The target is chorismate mutase: MFTIRGATTINEDMKDEILNSVEELLSKIIEANNIDKEKIISIIFSATKDIKSVYPAEGARKMGITNASLMCLQEMEVENSLERCIRVMLLVNGDKNQTEVKNIYLRDSIILRPDILEGK

The starting minibinder is: NNGSQETTIFFTADPARALWILKRVRKYAKKNPDKKVDIELELVKGFKGKPEFKITVVIKQLN

Computed backbone of the complex, before any changes:
Amino acid sequence: MFTIRGATTINEDMKDEILNSVEELLSKIIEANNIDKEKIISIIFSATKDIKSVYPAEGARKMGITNASLMCLQEMEVENSLERCIRVMLLVNGDKNQTEVKNIYLRDSIILRPDILEGK
Amino acid sequence: NNGSQETTIFFTADPARALWILKRVRKYAKKNPDKKVDIELELVKGFKGKPEFKITVVIKQLN
């Protein structure tokens, strides 16, 4: 078993934008890692408190991820943290080594890797 | 065989953001000589056919 992380942001708290952004993020994760949707055991979503219009998990159901256990959580409130952000963590049944996994960061979520990007 | 490895992929449609990511990753590599950092930049057809920059960063801990 292995895990995959990813994140994205949205511009506005709108149902269609949330669902489209989740579909985009999960599609990129699946393609980059060659994932069989039926082998996904679970997906944990977190969303910042400014995302209220729909559960991000509905985006996974819309793209045909129906066997995985899905859970949506509210992201911790941290001062000066990224707004309008959706994170995911997938647990996948397969033989891929955890060190071979490709984590995916879209839009403004790239700042979630300050260890790589902020240079301090 | 070296230590742990992590692969991160960033996508952005903004070329200035793509260059910023490249600059920051190179700075990270300079500050972390105990790591091997490989960077690849591609222009790809993204979600629903919109072009995006795909930046693949592979960081490997050296022993």

All structures and outcomes here are computed predictions rather than measurements, and real binding may differ.

With Arg17 to Gln and Glu40 to Lys in place, the binder is predicted to bind about as well as before. Binder residue 17, on the helix, gives up a salt bridge to target Asp108 but still rests against Ile110. Residue 40, on the second strand, makes no lasting contact in either form. The starting design remains the parent, the best design so far and the basis for the next variant.

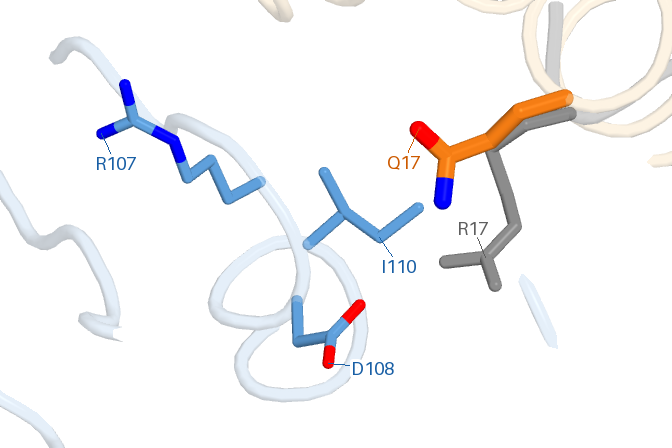
Arg17 to Gln, with the old side chain in gray, the new in orange, and target Arg107, Asp108 and Ile110 in blue. The close-ups each come from a single predicted structure, whose polar contacts are dashed; only those that persist from model to model count as bonds in the text.

The bottom line on Phe10 to Thr with Phe47 to Ala is far poorer predicted binding. In the parent, Phe10 on the first strand nestles among target Tyr105, Ile110, Arg113 and Leu117, while Phe47 on the second lies against target Glu23 and Glu24. Without the two rings, the binder cannot be placed reliably. Lost packing is the likely cause, though either edit could be responsible.

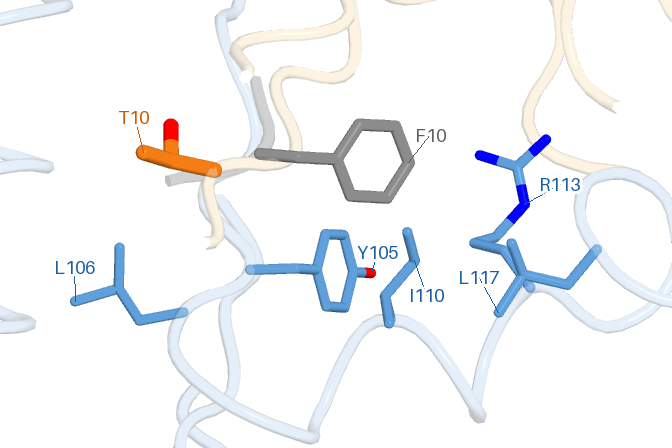
Phe10 to Thr, beside target Tyr105, Ile110, Arg113 and Leu117.

Gln5 to Glu, Glu6 to Asp and Thr8 to Ser together register as affinity-reducing in the prediction. Along the binder's first strand, residue 5 loses its hydrogen bond to the backbone of target Thr99, and the shorter Asp6 keeps a salt bridge to target Arg113 but not Arg5. Ser8 preserves the old contacts, though binder Phe10 and Arg24 lose some of theirs.

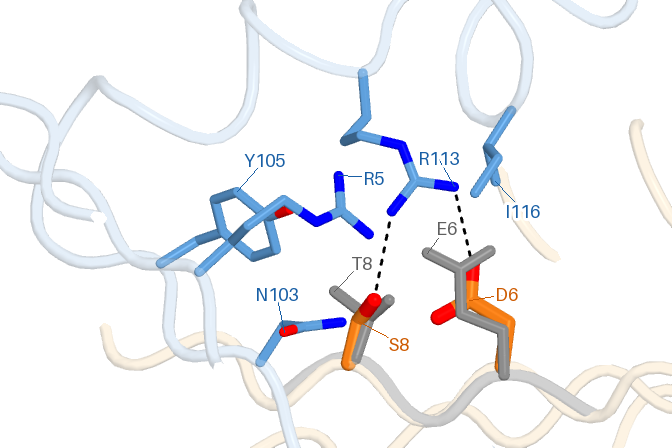
Thr8 to Ser and Glu6 to Asp, near target Arg5, Tyr105 and Arg113.

After Ile21 to Thr, modelled binding remains comparable, and the parent stays. The smaller threonine still reaches target Ile110 from the helix. Binder Phe11 gains a backbone hydrogen bond to target Arg107 while Phe10 slips off target Leu117, changes that may offset each other.

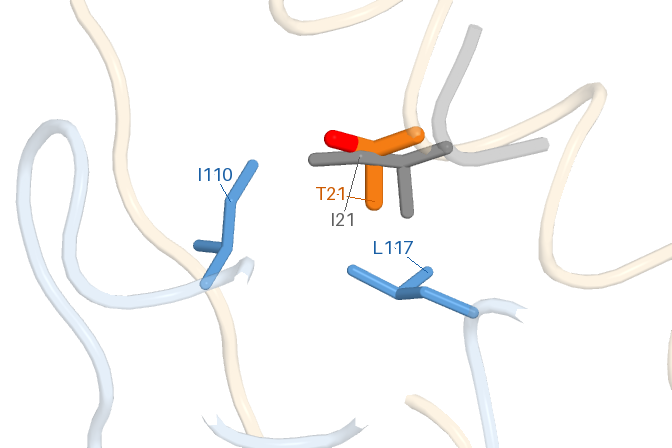
Ile21 to Thr, with target Ile110 and Leu117.

There is reason to expect that combining Arg17 to Gln, Ile21 to Thr and Asn32 to Arg makes binding stronger. Gln17 now hydrogen-bonds to target Asp108 and the Arg107 backbone, and Thr21 stays against target Ile110. In a binder loop, Arg32 bonds to the backbone of target Lys120, where asparagine had no stable partner. The first two edits were neutral in earlier variants, which points to Arg32 or to the combination. All three enter the new parent.

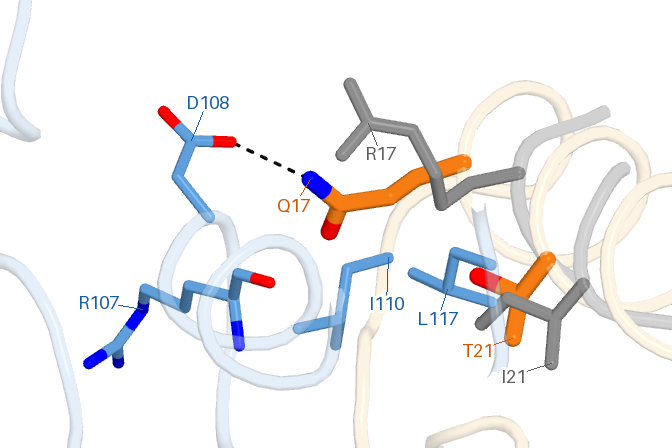
Arg17 to Gln and Ile21 to Thr, alongside target Arg107, Asp108 and Ile110.

If Ile9 to Thr goes ahead, the parent is expected to be the better binder by far. Binder Ile9 pairs its backbone with target Asn103 and Tyr105 and lays its side chain against Lys102 and Ile104. The variant yields no trustworthy bound structure. Threonine suits strands too, so the problem is probably a smaller, polar side chain on a greasy surface.

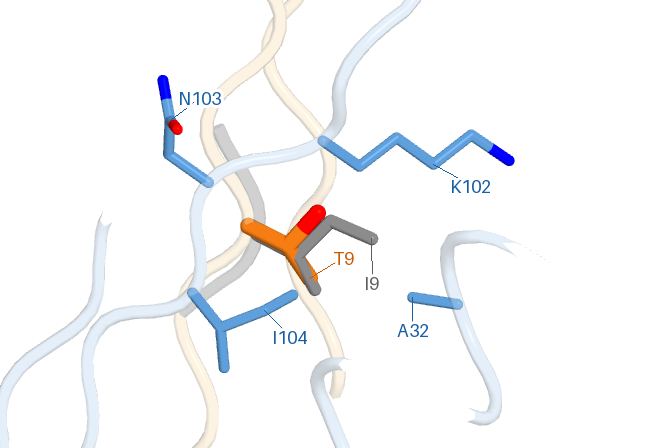
Ile9 to Thr, with target Ala32, Lys102, Asn103 and Ile104.

With Phe10 to Val and Gln17 back to Arg, the binder is predicted to bind far worse. Its position on the target becomes uncertain, so the new contacts cannot be read. Arg17 was tolerated in the starting design, which casts suspicion on Val10, probably too short to span target Tyr105, Ile110 and Arg113 as the ring does.

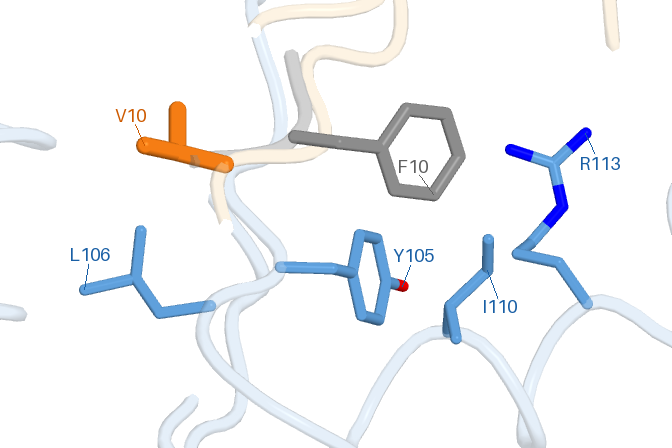
Phe10 to Val, beside target Tyr105, Ile110 and Arg113.

For Gln17 to Asn with Phe47 to Thr, the computed verdict is poorer binding. Asn17, one carbon shorter, loses glutamine's hydrogen bonds and only grazes target Asp108. Thr47 merely brushes the target helix where phenylalanine covered Glu23, Glu24 and Ser27, and neighbouring binder Lys48 loses its hydrogen bond to target Asn20. Both edits seem to sacrifice reach.

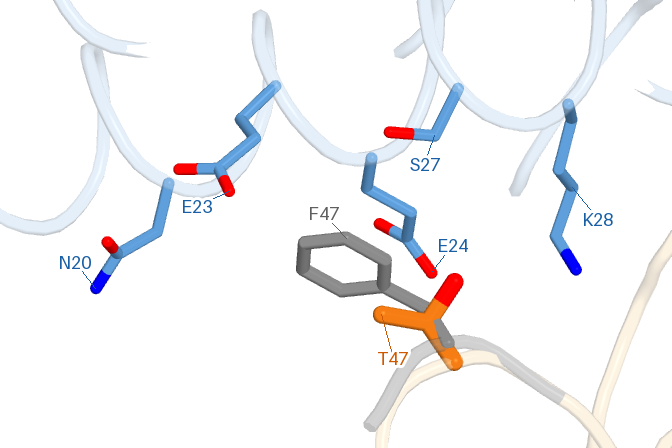
Phe47 to Thr, facing target Glu23, Glu24, Ser27 and Lys28.

Phe10 to Trp with Phe11 to Met rates as strongly affinity-reducing in the model. Trp10 keeps target Tyr105 and Ile110 but trades Arg113 for Ile116. Met11 still meets target Lys28 and Leu106, yet loses Ile104 and the backbone bond to Arg107. Both replacements are hydrophobic, suggesting that shape also matters on this stretch of strand.

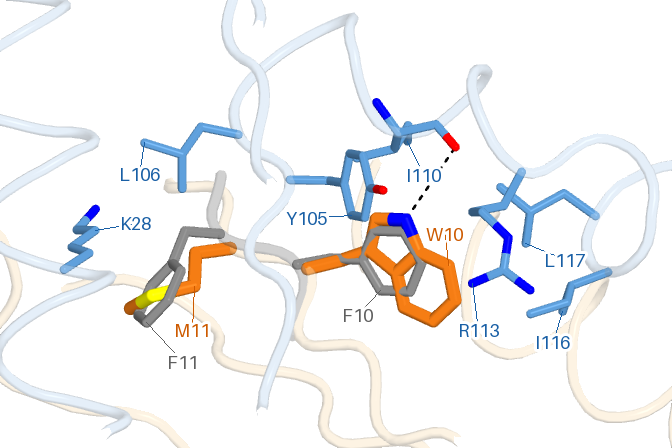
Phe10 to Trp and Phe11 to Met, among target Lys28, Tyr105, Leu106 and Ile110.

After Thr7 to Phe and Gln17 to Tyr, predicted binding deteriorates. Phe7 keeps the strand pairing and adds contact with target Thr99 and Glu100. Tyr17 leans on target Asp108 but gives up glutamine's hydrogen bonds and its contact with Ile110. Those losses may outweigh the added surface, though the edits are not tested separately.

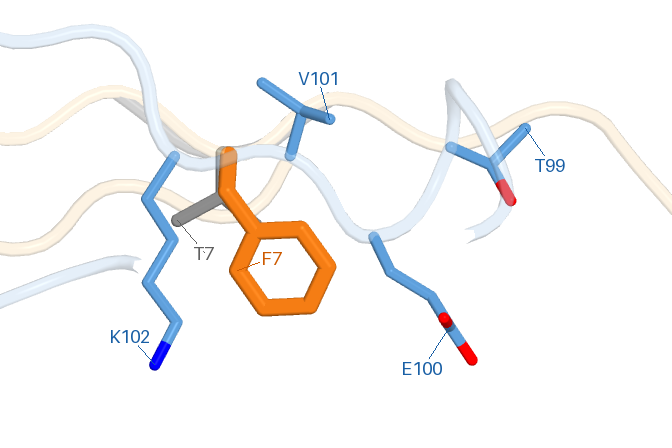
Thr7 to Phe, near target Thr99, Glu100 and Lys102.

Val25 to Leu with Glu40 to Lys can be expected to strengthen binding. On the binder helix, valine only skims target Leu117, whereas the longer leucine settles against it. Lys40 again finds no steady partner, so a better-filled hydrophobic gap is the likelier explanation. Both edits are carried forward.

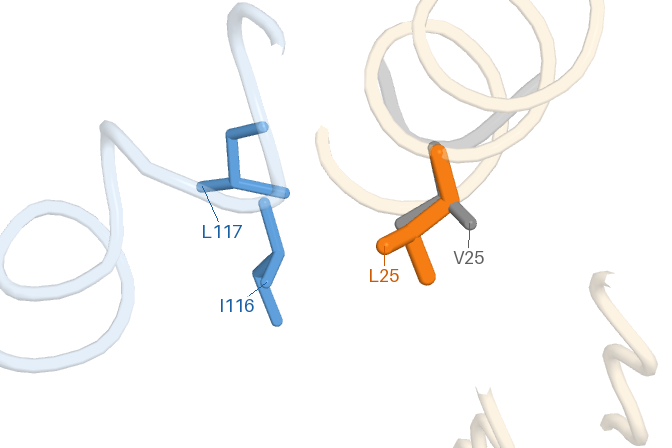
Val25 to Leu, with target Ile116 and Leu117.

If Glu6 to Met, Phe11 to Trp and Lys48 to Glu go in together, the parent is predicted to remain the better binder. Uncharged Met6 cannot keep the salt bridges to target Arg5 and Arg113. Trp11 holds its backbone bonds but loses target Ile104, and Glu48, in a loop, drops the hydrogen bond to target Asn20. Any of these could contribute.

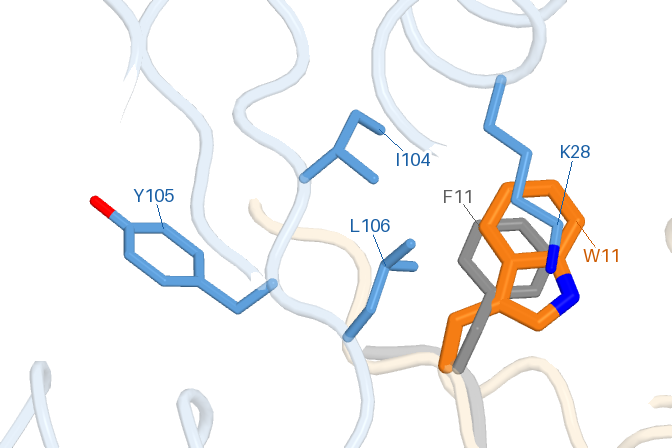
Phe11 to Trp, beside target Lys28, Ile104 and Leu106.

With Leu41 to Pro in place, the binder is expected to bind much the same. Proline often disrupts strands, but this second-strand position appears to tolerate it, and neither residue engages the target. The edit is not kept.

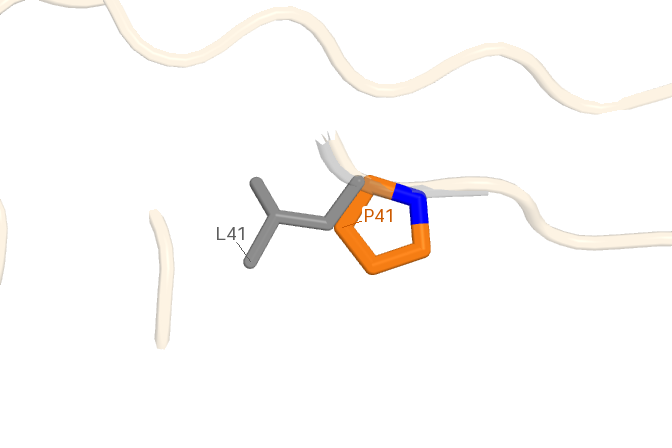
Leu41 to Pro, with no target residue close enough to draw.

The upshot of Leu43 to Tyr is improved predicted binding, and this variant becomes the parent. Residue 43, also on the second strand, has no consistent target contact before or after. Elsewhere, binder Tyr28 comes to rest on target Asp115, so the effect may be indirect, but the contacts do not really explain it.

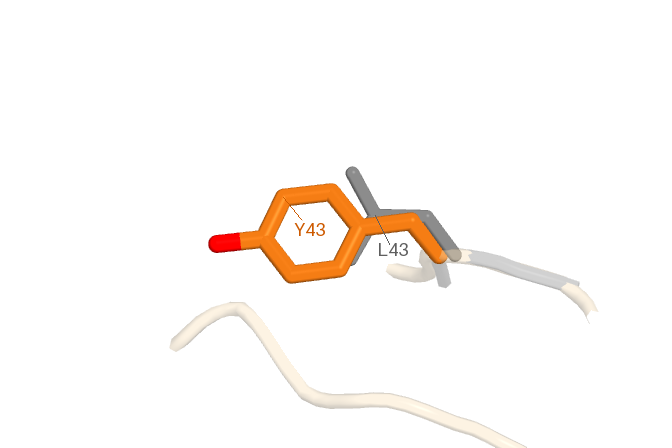
Leu43 to Tyr, with no target residue near enough to show.

Arg24 to Ala reads as affinity-reducing in the prediction. From the binder helix, arginine lies along target Leu117 and hydrogen-bonds to its backbone. Alanine does neither, and binder Phe10 also loses touch with Leu117. New contacts from binder Trp20 and Thr21 apparently do not compensate.

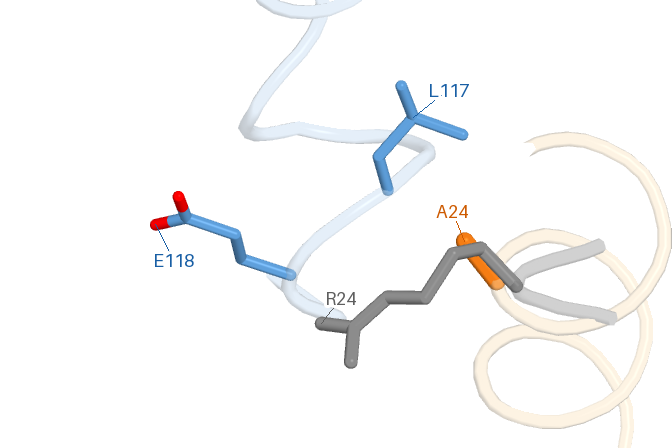
Arg24 to Ala, near target Leu117 and Glu118.

After Glu6 to Arg, Thr7 to Ser and Arg24 to Tyr, modelled binding weakens. Arg6 forfeits the salt bridge to target Arg113 and brings a positive charge close to target Arg5. Ser7 keeps threonine's contacts. Tyr24 lies against target Arg113, Pro114 and Leu117 but lacks the hydrogen bond to the Leu117 backbone. Repulsion and lost bonds plausibly outweigh new links from binder Tyr28 and Arg32 to target Glu118.

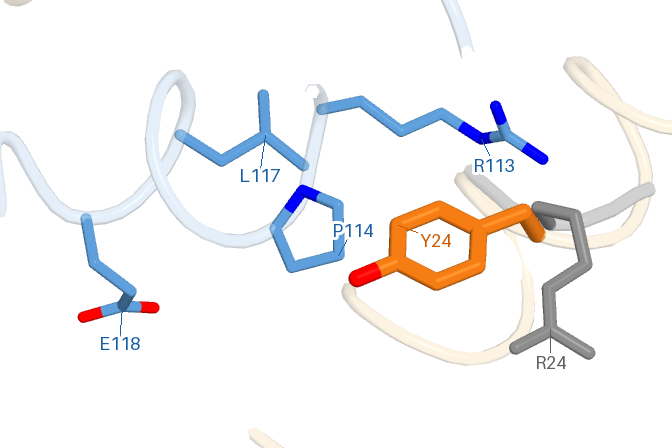
Arg24 to Tyr, with target Arg113, Pro114, Leu117 and Glu118.

The best design overall carries Arg17 to Gln, Ile21 to Thr, Val25 to Leu, Asn32 to Arg, Glu40 to Lys and Leu43 to Tyr, and is predicted to bind far better than the start. Its sequence is: NNGSQETTIFFTADPAQALWTLKRLRKYAKKRPDKKVDIKLEYVKGFKGKPEFKITVVIKQLN

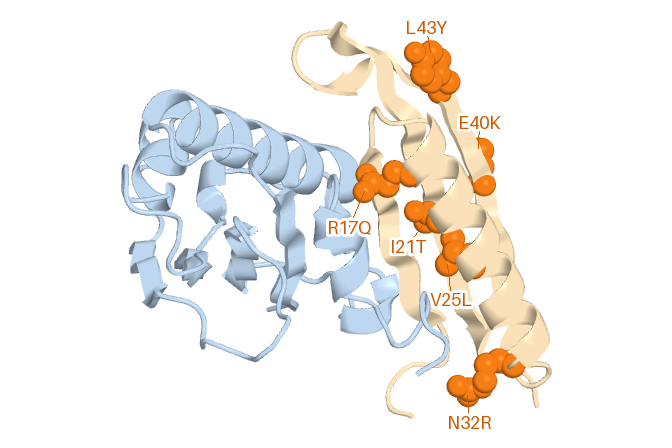
The final complex, with the target in pale blue, the binder in pale orange and side chains that differ from the start as orange spheres.

Against this target, the predictions favor a binder strand that pairs with the target backbone from Asn103 to Arg107 and carries well-fitted hydrophobic side chains: isoleucine at 9 and phenylalanine at 10 and 11. Every variant that alters this trio fares worse, though only Ile9 is tested alone. Nearby, they favor glutamate at binder position 6, facing the target's arginines, and Phe47 and Lys48 against the target helix.

On the binder helix, the preferred set is a hydrogen-bonding glutamine at 17 for target Asp108, arginine at 24 for the backbone of target Leu117, and leucine at 25 to meet target Ile116 and Leu117. Binder Tyr43 helps for unclear reasons, and Arg32 may help too. The changes to avoid are shrinking the hydrophobic anchors or making them polar, assuming a bigger ring will fit better, shortening the polar side chains at 6, 17 and 24, and placing positive charge beside target Arg5.